The target is a carrier domain-containing protein from Nocardia, and the sequence used here may be just one domain of it.

Target sequence: MPHAPHRPGPRPIMITATAIADLITGLDIDLDPATLAPDLPLDQQGLDSMDITTLLIAVEKTFAVKIPTTDADETLTLNQLADHINSVHR

The binder is a 123-residue nanobody that starts as: EVQLVESGGGVVQPGGSLRLSCAASGFTGTFPLMYWYRQAAGIERELIASILTEGFSDYVDSVKGRFTISRDNSENTMYLQMNSLRAEDTGLYYCAAQTVLMRRGEVETYLYWGQGTLVTVSS

The predicted pose of the binder on its target:
Amino acid sequence: MPHAPHRPGPRPIMITATAIADLITGLDIDLDPATLAPDLPLDQQGLDSMDITTLLIAVEKTFAVKIPTTDADETLTLNQLADHINSVHR
Amino acid sequence: EVQLVESGGGVVQPGGSLRLSCAASGFTGTFPLMYWYRQAAGIERELIASILTEGFSDYVDSVKGRFTISRDNSENTMYLQMNSLRAEDTGLYYCAAQTVLMRRGEVETYLYWGQGTLVTVSS
């Protein structure tokens, strides 16, 4: 069946830093997502580069977005990820 | 094994209310995204409401103001409060939950479904 061509579903829910952090639960990252501060760089909160790459892949697959790989070298925060997802979904 | 079990469906008159529950088991965390869908006879299953871990929610226009989605993370349970029910709300109501898991070194997405609970609105 083709997509519902003239009536989209609900408006995209606004994705939050908490929803992103909770993806960690299913990943092999030894960290409690509740300890993550949404405005602090991920690499300052106990995530190494592999953990950050794994989280970014989970974000891309869960929310159907692309995150430029160069942002993994930056002071990326959960709030910046949420902002990106929400800007793509408008 | 992840299981979602809906309950609370039944027969009500127009204008009535029902509260659906969806109990999740077999997952050791909190689902970042959970949903209610419904399916009337002869119609494709439609998304009607969604909710994040912290309770932010969204609805299709046809139920907005009448239905309220909520969740209790300590009980791993999601709810749908349905008020001002109409005949067109009749259908099979499904919960769904989305997560990601690491499997064999790969990040995989999963969408889990319940079996459905029947809601019939008739006079």

The site spans helices and loops. It offers hydrophobic side chains, including Ile13, Ile15, Leu23, Leu27 and Phe63, among polar and charged ones such as Arg11, Thr16, Asp22, Lys61 and Thr62. Numbering runs sequentially along each chain and follows no antibody scheme.

Every structure and binding effect described here is computed, and none is measured. Each mutant is built from and compared with the incumbent, the best design so far.

## Phenylalanine at 32

What does phenylalanine in place of Pro32 do in the binder's CDR1? The mutant ranks lower than the starting design. Proline rests against the target's Leu23, whereas the mutant has no reliably predicted position on the target. The aromatic ring may be too bulky here.

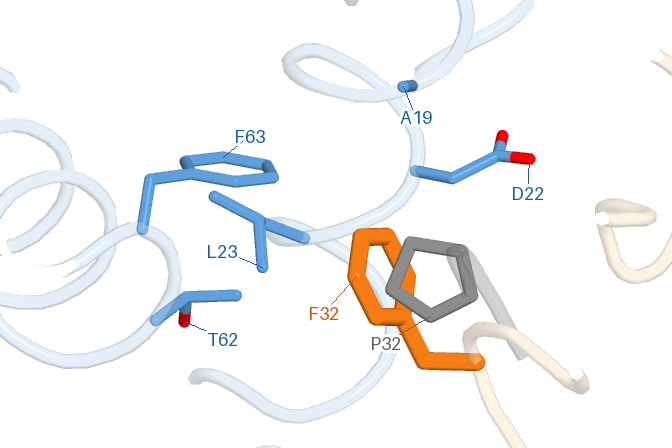
Phenylalanine (orange) in place of the binder's Pro32 (gray), with target residues including Asp22, Leu23 and Phe63 in blue. In every panel, a dashed line is a polar contact in that particular model; only those that persist from model to model count as bonds in the text.

## Arginine at 33

How does arginine in place of Leu33 fare, one step along CDR1? It is predicted to bind far worse. Leucine lies against the target's Phe63, and with arginine the binding arrangement becomes uncertain. A long, charged side chain is probably a poor partner for that nonpolar ring.

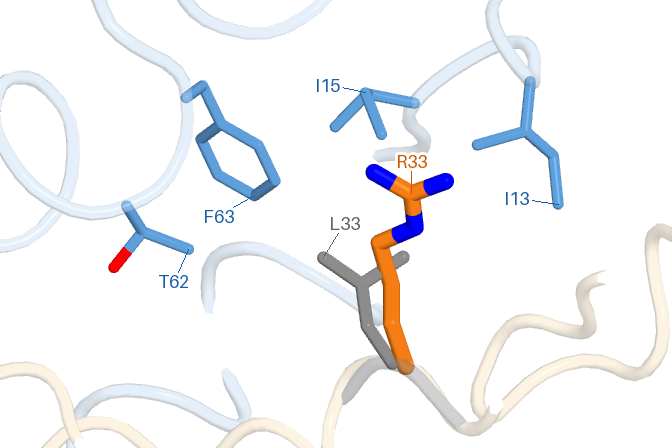
Arginine in place of Leu33, laid onto the earlier design's pose, with the target's Ile13, Ile15, Thr62 and Phe63.

## Glutamate at 98

What about glutamate in place of Gln98, in CDR3? This mutant ranks lower. Glutamine hydrogen-bonds to the backbone of the target's Thr62, while the mutant yields no dependable structure of the complex. Glutamate has nearly the same shape but is charged and lacks the amide's hydrogen-bond donor, which could explain the drop.

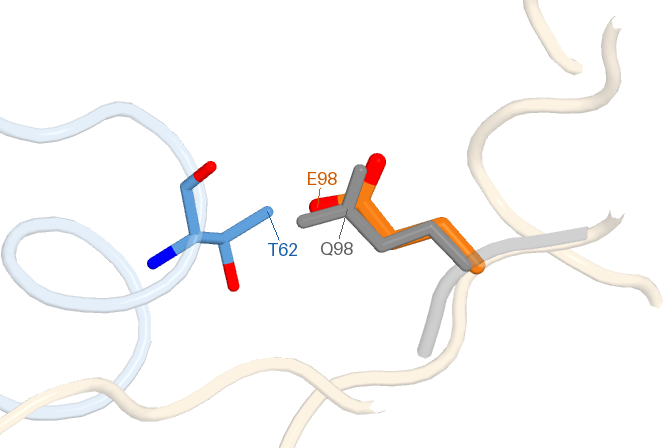
Glutamate in place of Gln98, laid onto the earlier design's pose, with the target's Thr62.

## Glutamine at 54, isoleucine at 57

What happens when CDR2 takes glutamine in place of Glu54 and isoleucine in place of Ser57? Predicted binding worsens. Glu54 hydrogen-bonds to the target's Thr16 and lies against both it and Thr18, while Ser57 has no lasting contact. The mutant cannot be placed with confidence, and either substitution could be responsible.

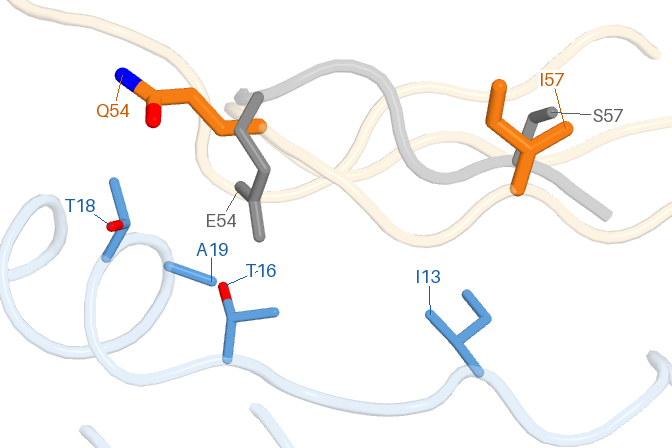
Glutamine in place of Glu54 and isoleucine in place of Ser57, with the target's Ile13, Thr16, Thr18 and Ala19.

## Isoleucine at 32

How does isoleucine in place of Pro32 compare? It ranks far higher and becomes the incumbent. Isoleucine keeps proline's contact with the target's Leu23 and also reaches Asp22, suggesting that a branched aliphatic side chain fits this helix more fully.

Elsewhere, the binder's Phe56 gains contact with the target's Ile13. The mutant wins despite some apparent costs: the binder's Leu33 loses its packing with the target's Phe63, Thr53 loses its hydrogen bond to the target's Asp22, and Glu54 now sits near that same negative charge.

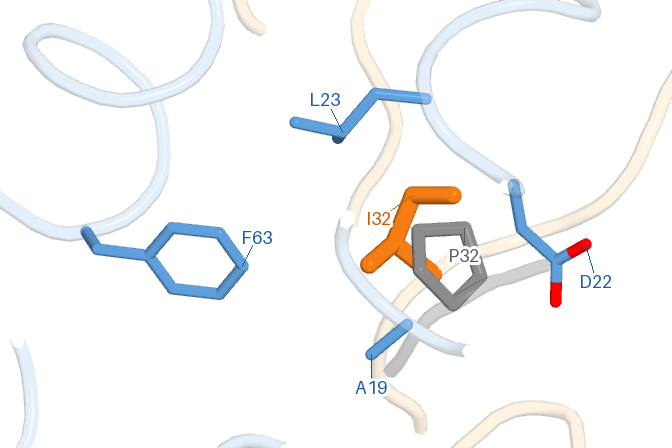
Isoleucine in place of Pro32, with the target's Ala19, Asp22, Leu23 and Phe63.

## Tryptophan at 52, arginine at 102

What comes of tryptophan in place of Leu52 together with arginine in place of Met102? The pair ranks far lower than the new incumbent. Leu52, in CDR2, nestles among the target's Ile13, Ile15, Thr16 and Ala19. Met102, in CDR3, meets the target's Leu27, Asp28 and Thr54 and forms a backbone-to-backbone hydrogen bond with Gly26. The mutant has no trustworthy pose. Crowding at 52 and charge at 102 are both plausible causes.

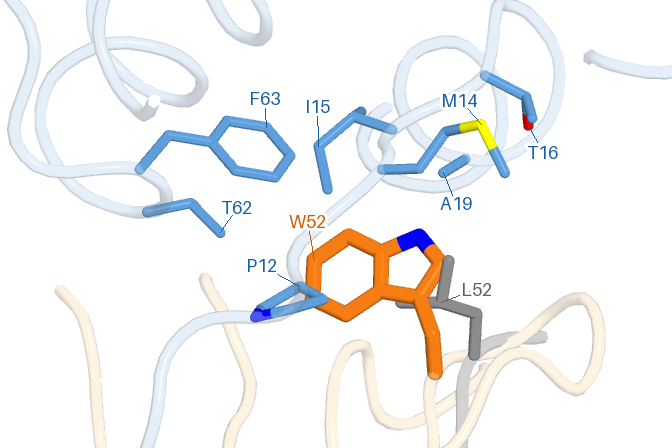
Tryptophan in place of Leu52, with target residues including Ile15, Thr16 and Ala19.

## Aspartate at 54, valine at 109

Where do aspartate in place of Glu54 and valine in place of Thr109 leave the design? It is predicted to bind better, so both substitutions join Ile32 in the incumbent.

Asp54 keeps the hydrogen bond to the target's Thr16 and the contact with Thr18, but is no longer close to the target's Asp22. The binder's Thr53 regains its hydrogen bond to that aspartate, and Phe56 picks up the target's Thr16. In CDR3, Val109 lies against the target's Lys61, as threonine does. The shorter acid may ease charge repulsion, though neither substitution is tested alone.

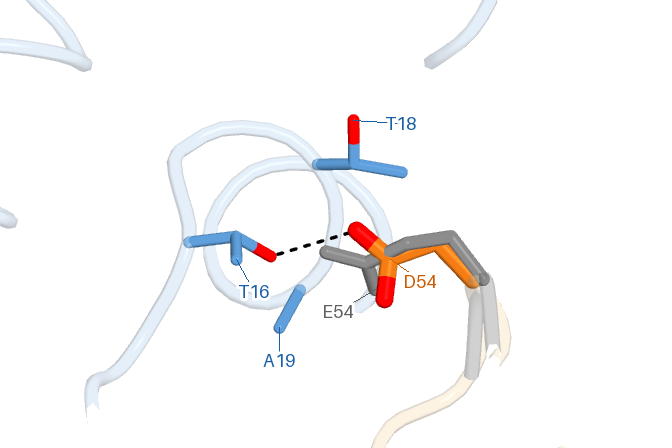
Aspartate in place of Glu54, with the target's Thr16, Thr18 and Ala19.

## Tryptophan at 59

What is the effect of tryptophan in place of Tyr59, in CDR2? The mutant ranks lower. Neither ring makes sustained contact with the target, so the contacts do not explain the result.

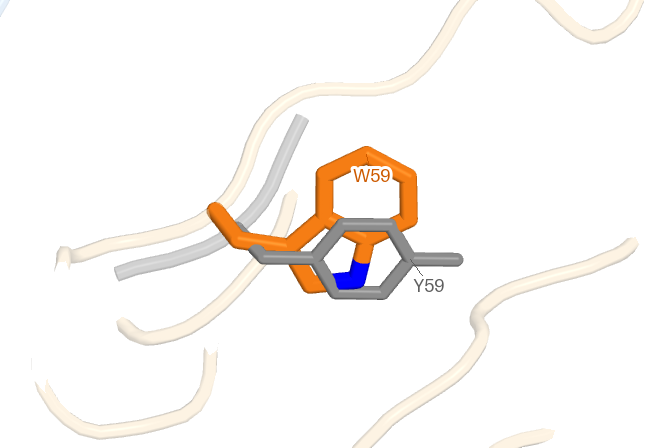
Tryptophan in place of Tyr59, with no target residue close enough to draw.

## Phenylalanine at 32, from isoleucine

How does the incumbent respond to phenylalanine in place of Ile32? Its predicted binding is far worse. The ring still meets the target's Leu23 but trades Asp22 for Thr62 and Phe63. The nanobody shifts, and its Ser50 loses contact with the target's Ile13. Phenylalanine now trails both proline and isoleucine here, which suggests that making room for it disturbs the wider fit.

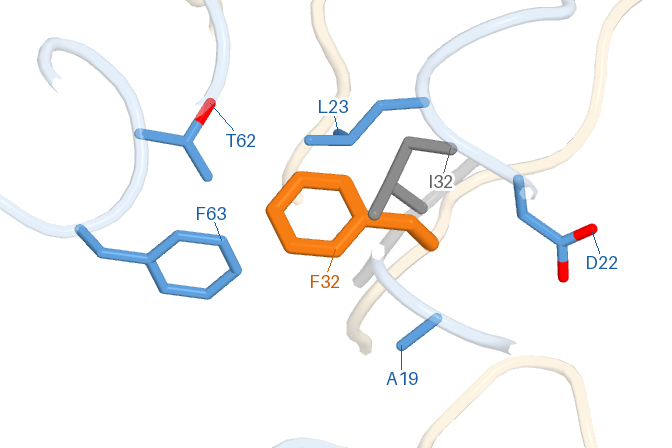
Phenylalanine in place of Ile32, with the target's Ala19, Asp22, Leu23, Thr62 and Phe63.

## Tyrosine at 100, threonine at 102

What if CDR3 carries tyrosine in place of Val100 and threonine in place of Met102? The mutant ranks far lower. Val100 sits against the target's Leu23 and Ala58, while Met102 touches the target's Leu27 and Asp28 and pairs its backbone with Gly26. No reliable binding mode emerges for the mutant. Tyrosine may overfill a small space, threonine may lack methionine's nonpolar reach, or both.

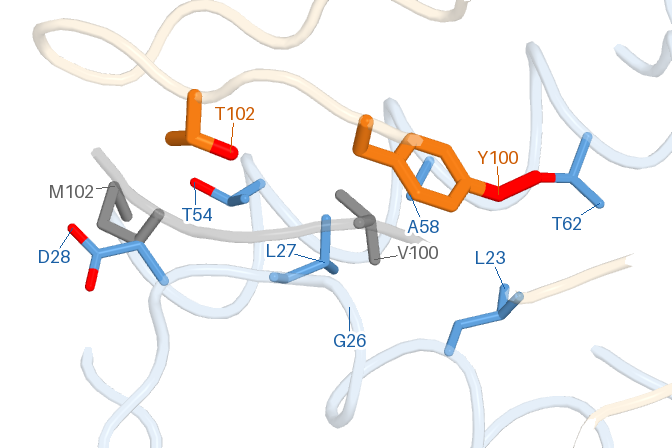
Tyrosine in place of Val100 and threonine in place of Met102, with target residues including Leu23, Gly26, Leu27 and Ala58.

## Arginine at 59

What does arginine in place of Tyr59 change? The ranking stays about the same, and the incumbent keeps its tyrosine. Neither side chain consistently reaches the target, which may be why a charge is tolerated here.

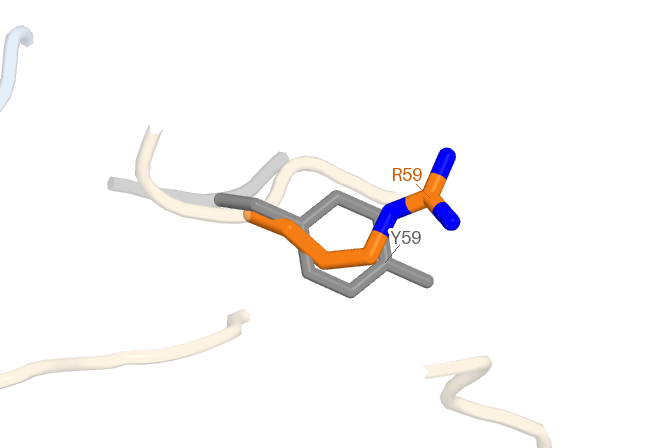
Arginine in place of Tyr59, with no target residue near enough to show.

## Serine at 56

How does serine in place of Phe56 fare in CDR2? It ranks higher and is carried forward. Phenylalanine lies across the target's Ile13, Met14 and Thr16, whereas serine only grazes Ile13 and Thr16. Meanwhile, the binder's Asp54 gains packing against the target's Thr16. Removing the ring may let the loop settle, although the contacts offer only a partial explanation. A side chain that touches more of the target does not always make a better design.

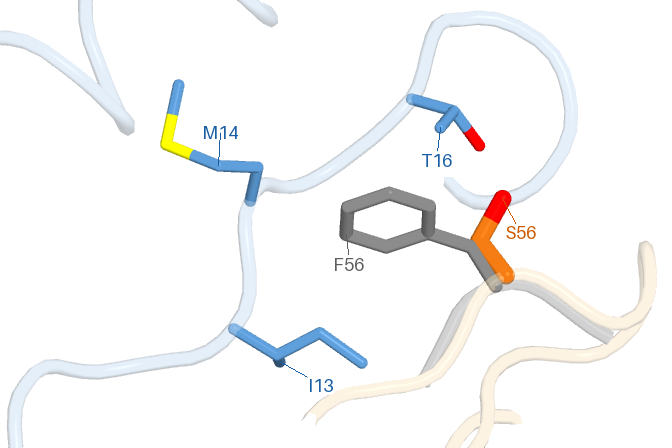
Serine in place of Phe56, with the target's Ile13, Met14 and Thr16.

## Serine at 52

And serine in place of Leu52, in the same loop? This mutant is predicted to bind far worse. Leucine engages the target's Ile13, Ile15, Thr16 and Ala19, but serine makes only a glancing contact with Ile13. The small polar side chain probably leaves this largely hydrophobic patch unfilled.

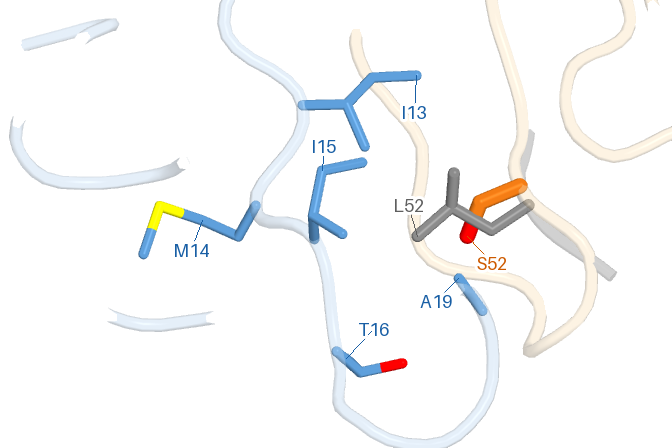
Serine in place of Leu52, with target residues including Ile13, Ile15, Thr16 and Ala19.

## Histidine at 101

What follows from histidine in place of Leu101, in CDR3? The design ranks lower. Both residues merely brush the target's Gly26, so the contacts give no clear reason.

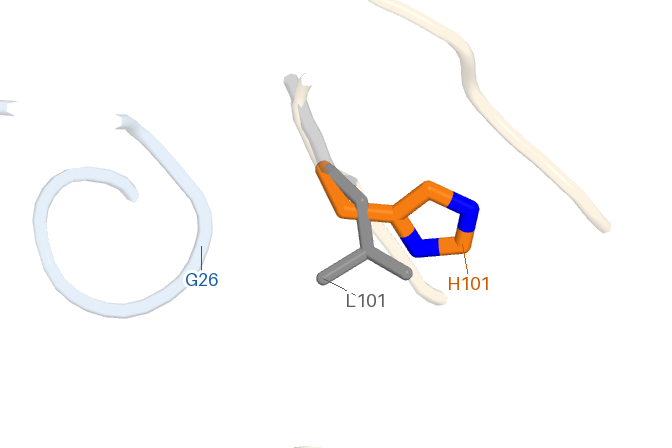
Histidine in place of Leu101, with the target's Gly26.

## Phenylalanine at 57, aspartate at 100

How do phenylalanine in place of Ser57 and aspartate in place of Val100 perform together? They rank far lower. Position 57 just skims the target's Ile13 either way. Asp100 stays against the target's Leu23 and adds a hydrogen bond to Thr62, but loses Ala58. The binder's Leu52 also loses contact with the target's Thr16. Putting a charge in nonpolar surroundings may cost more than the new bond returns, though Phe57 could share the blame.

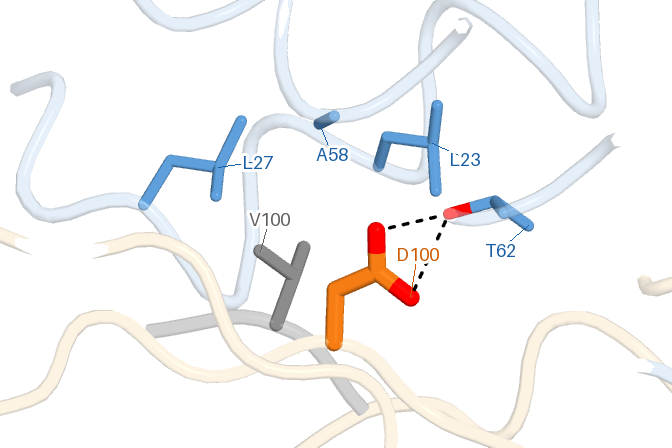
Aspartate in place of Val100, with the target's Leu23, Leu27, Ala58 and Thr62.

## Lysine at 33

What does lysine in place of Leu33 do? Predicted binding is far worse. In the incumbent, leucine makes only light contact with the target's Ile13, Thr62 and Phe63, yet the lysine mutant has no convincing placement. Taken with the arginine result, this suggests that a long, positively charged side chain is unwelcome here even when direct contact is slight.

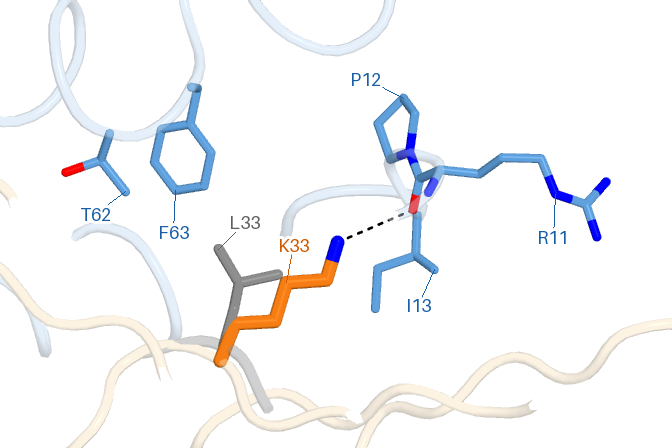
Lysine in place of Leu33, with target residues including Arg11, Ile13, Thr62 and Phe63.

## What the target wants

The best design overall carries isoleucine in place of Pro32, aspartate in place of Glu54, serine in place of Phe56 and valine in place of Thr109. It ranks far higher than the start, and its interface is predicted with confidence.

Final sequence: EVQLVESGGGVVQPGGSLRLSCAASGFTGTFILMYWYRQAAGIERELIASILTDGSSDYVDSVKGRFTISRDNSENTMYLQMNSLRAEDTGLYYCAAQTVLMRRGEVEVYLYWGQGTLVTVSS

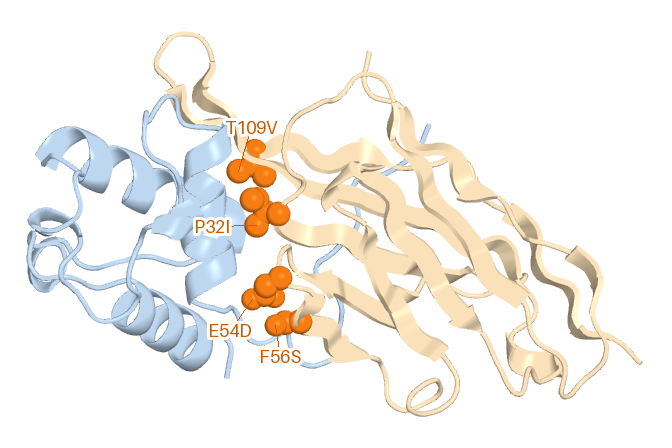
The whole final complex, with the target in pale blue, the binder in pale orange and the side chains that differ from the start as orange spheres.

The predictions favor medium-sized aliphatic side chains at the heart of the interface. The binder's Ile32 and Val100 both meet the target's Leu23, and Leu52 covers the patch around the target's Ile13, Ile15 and Ala19. Single substitutions support the choices at 32 and 52, while the evidence for Val100 and Met102 comes from paired changes. In CDR3, Met102 and Val107 lie against the target's Leu27, and Val109 against its Lys61.

Polar contacts surround this core in the model. The binder's Thr53 hydrogen-bonds to the target's Asp22, Asp54 to Thr16, and Gln98 to the backbone of Thr62, where the amide is preferred to an acid. The backbones of the binder's Met102 and Val107 bond to the target's Gly26 and Lys61, respectively. The binder's Asp58, which is never varied, forms a salt bridge with the target's Arg11.

The predictions also favor serine over phenylalanine at binder position 56 and, less certainly, the shorter acid at 54. They disfavor phenylalanine at 32, positive charge at 33, serine at 52 and probably bulk or charge at 100. Tryptophan at 59 and histidine at 101 rank lower too, so even positions with little target contact deserve care.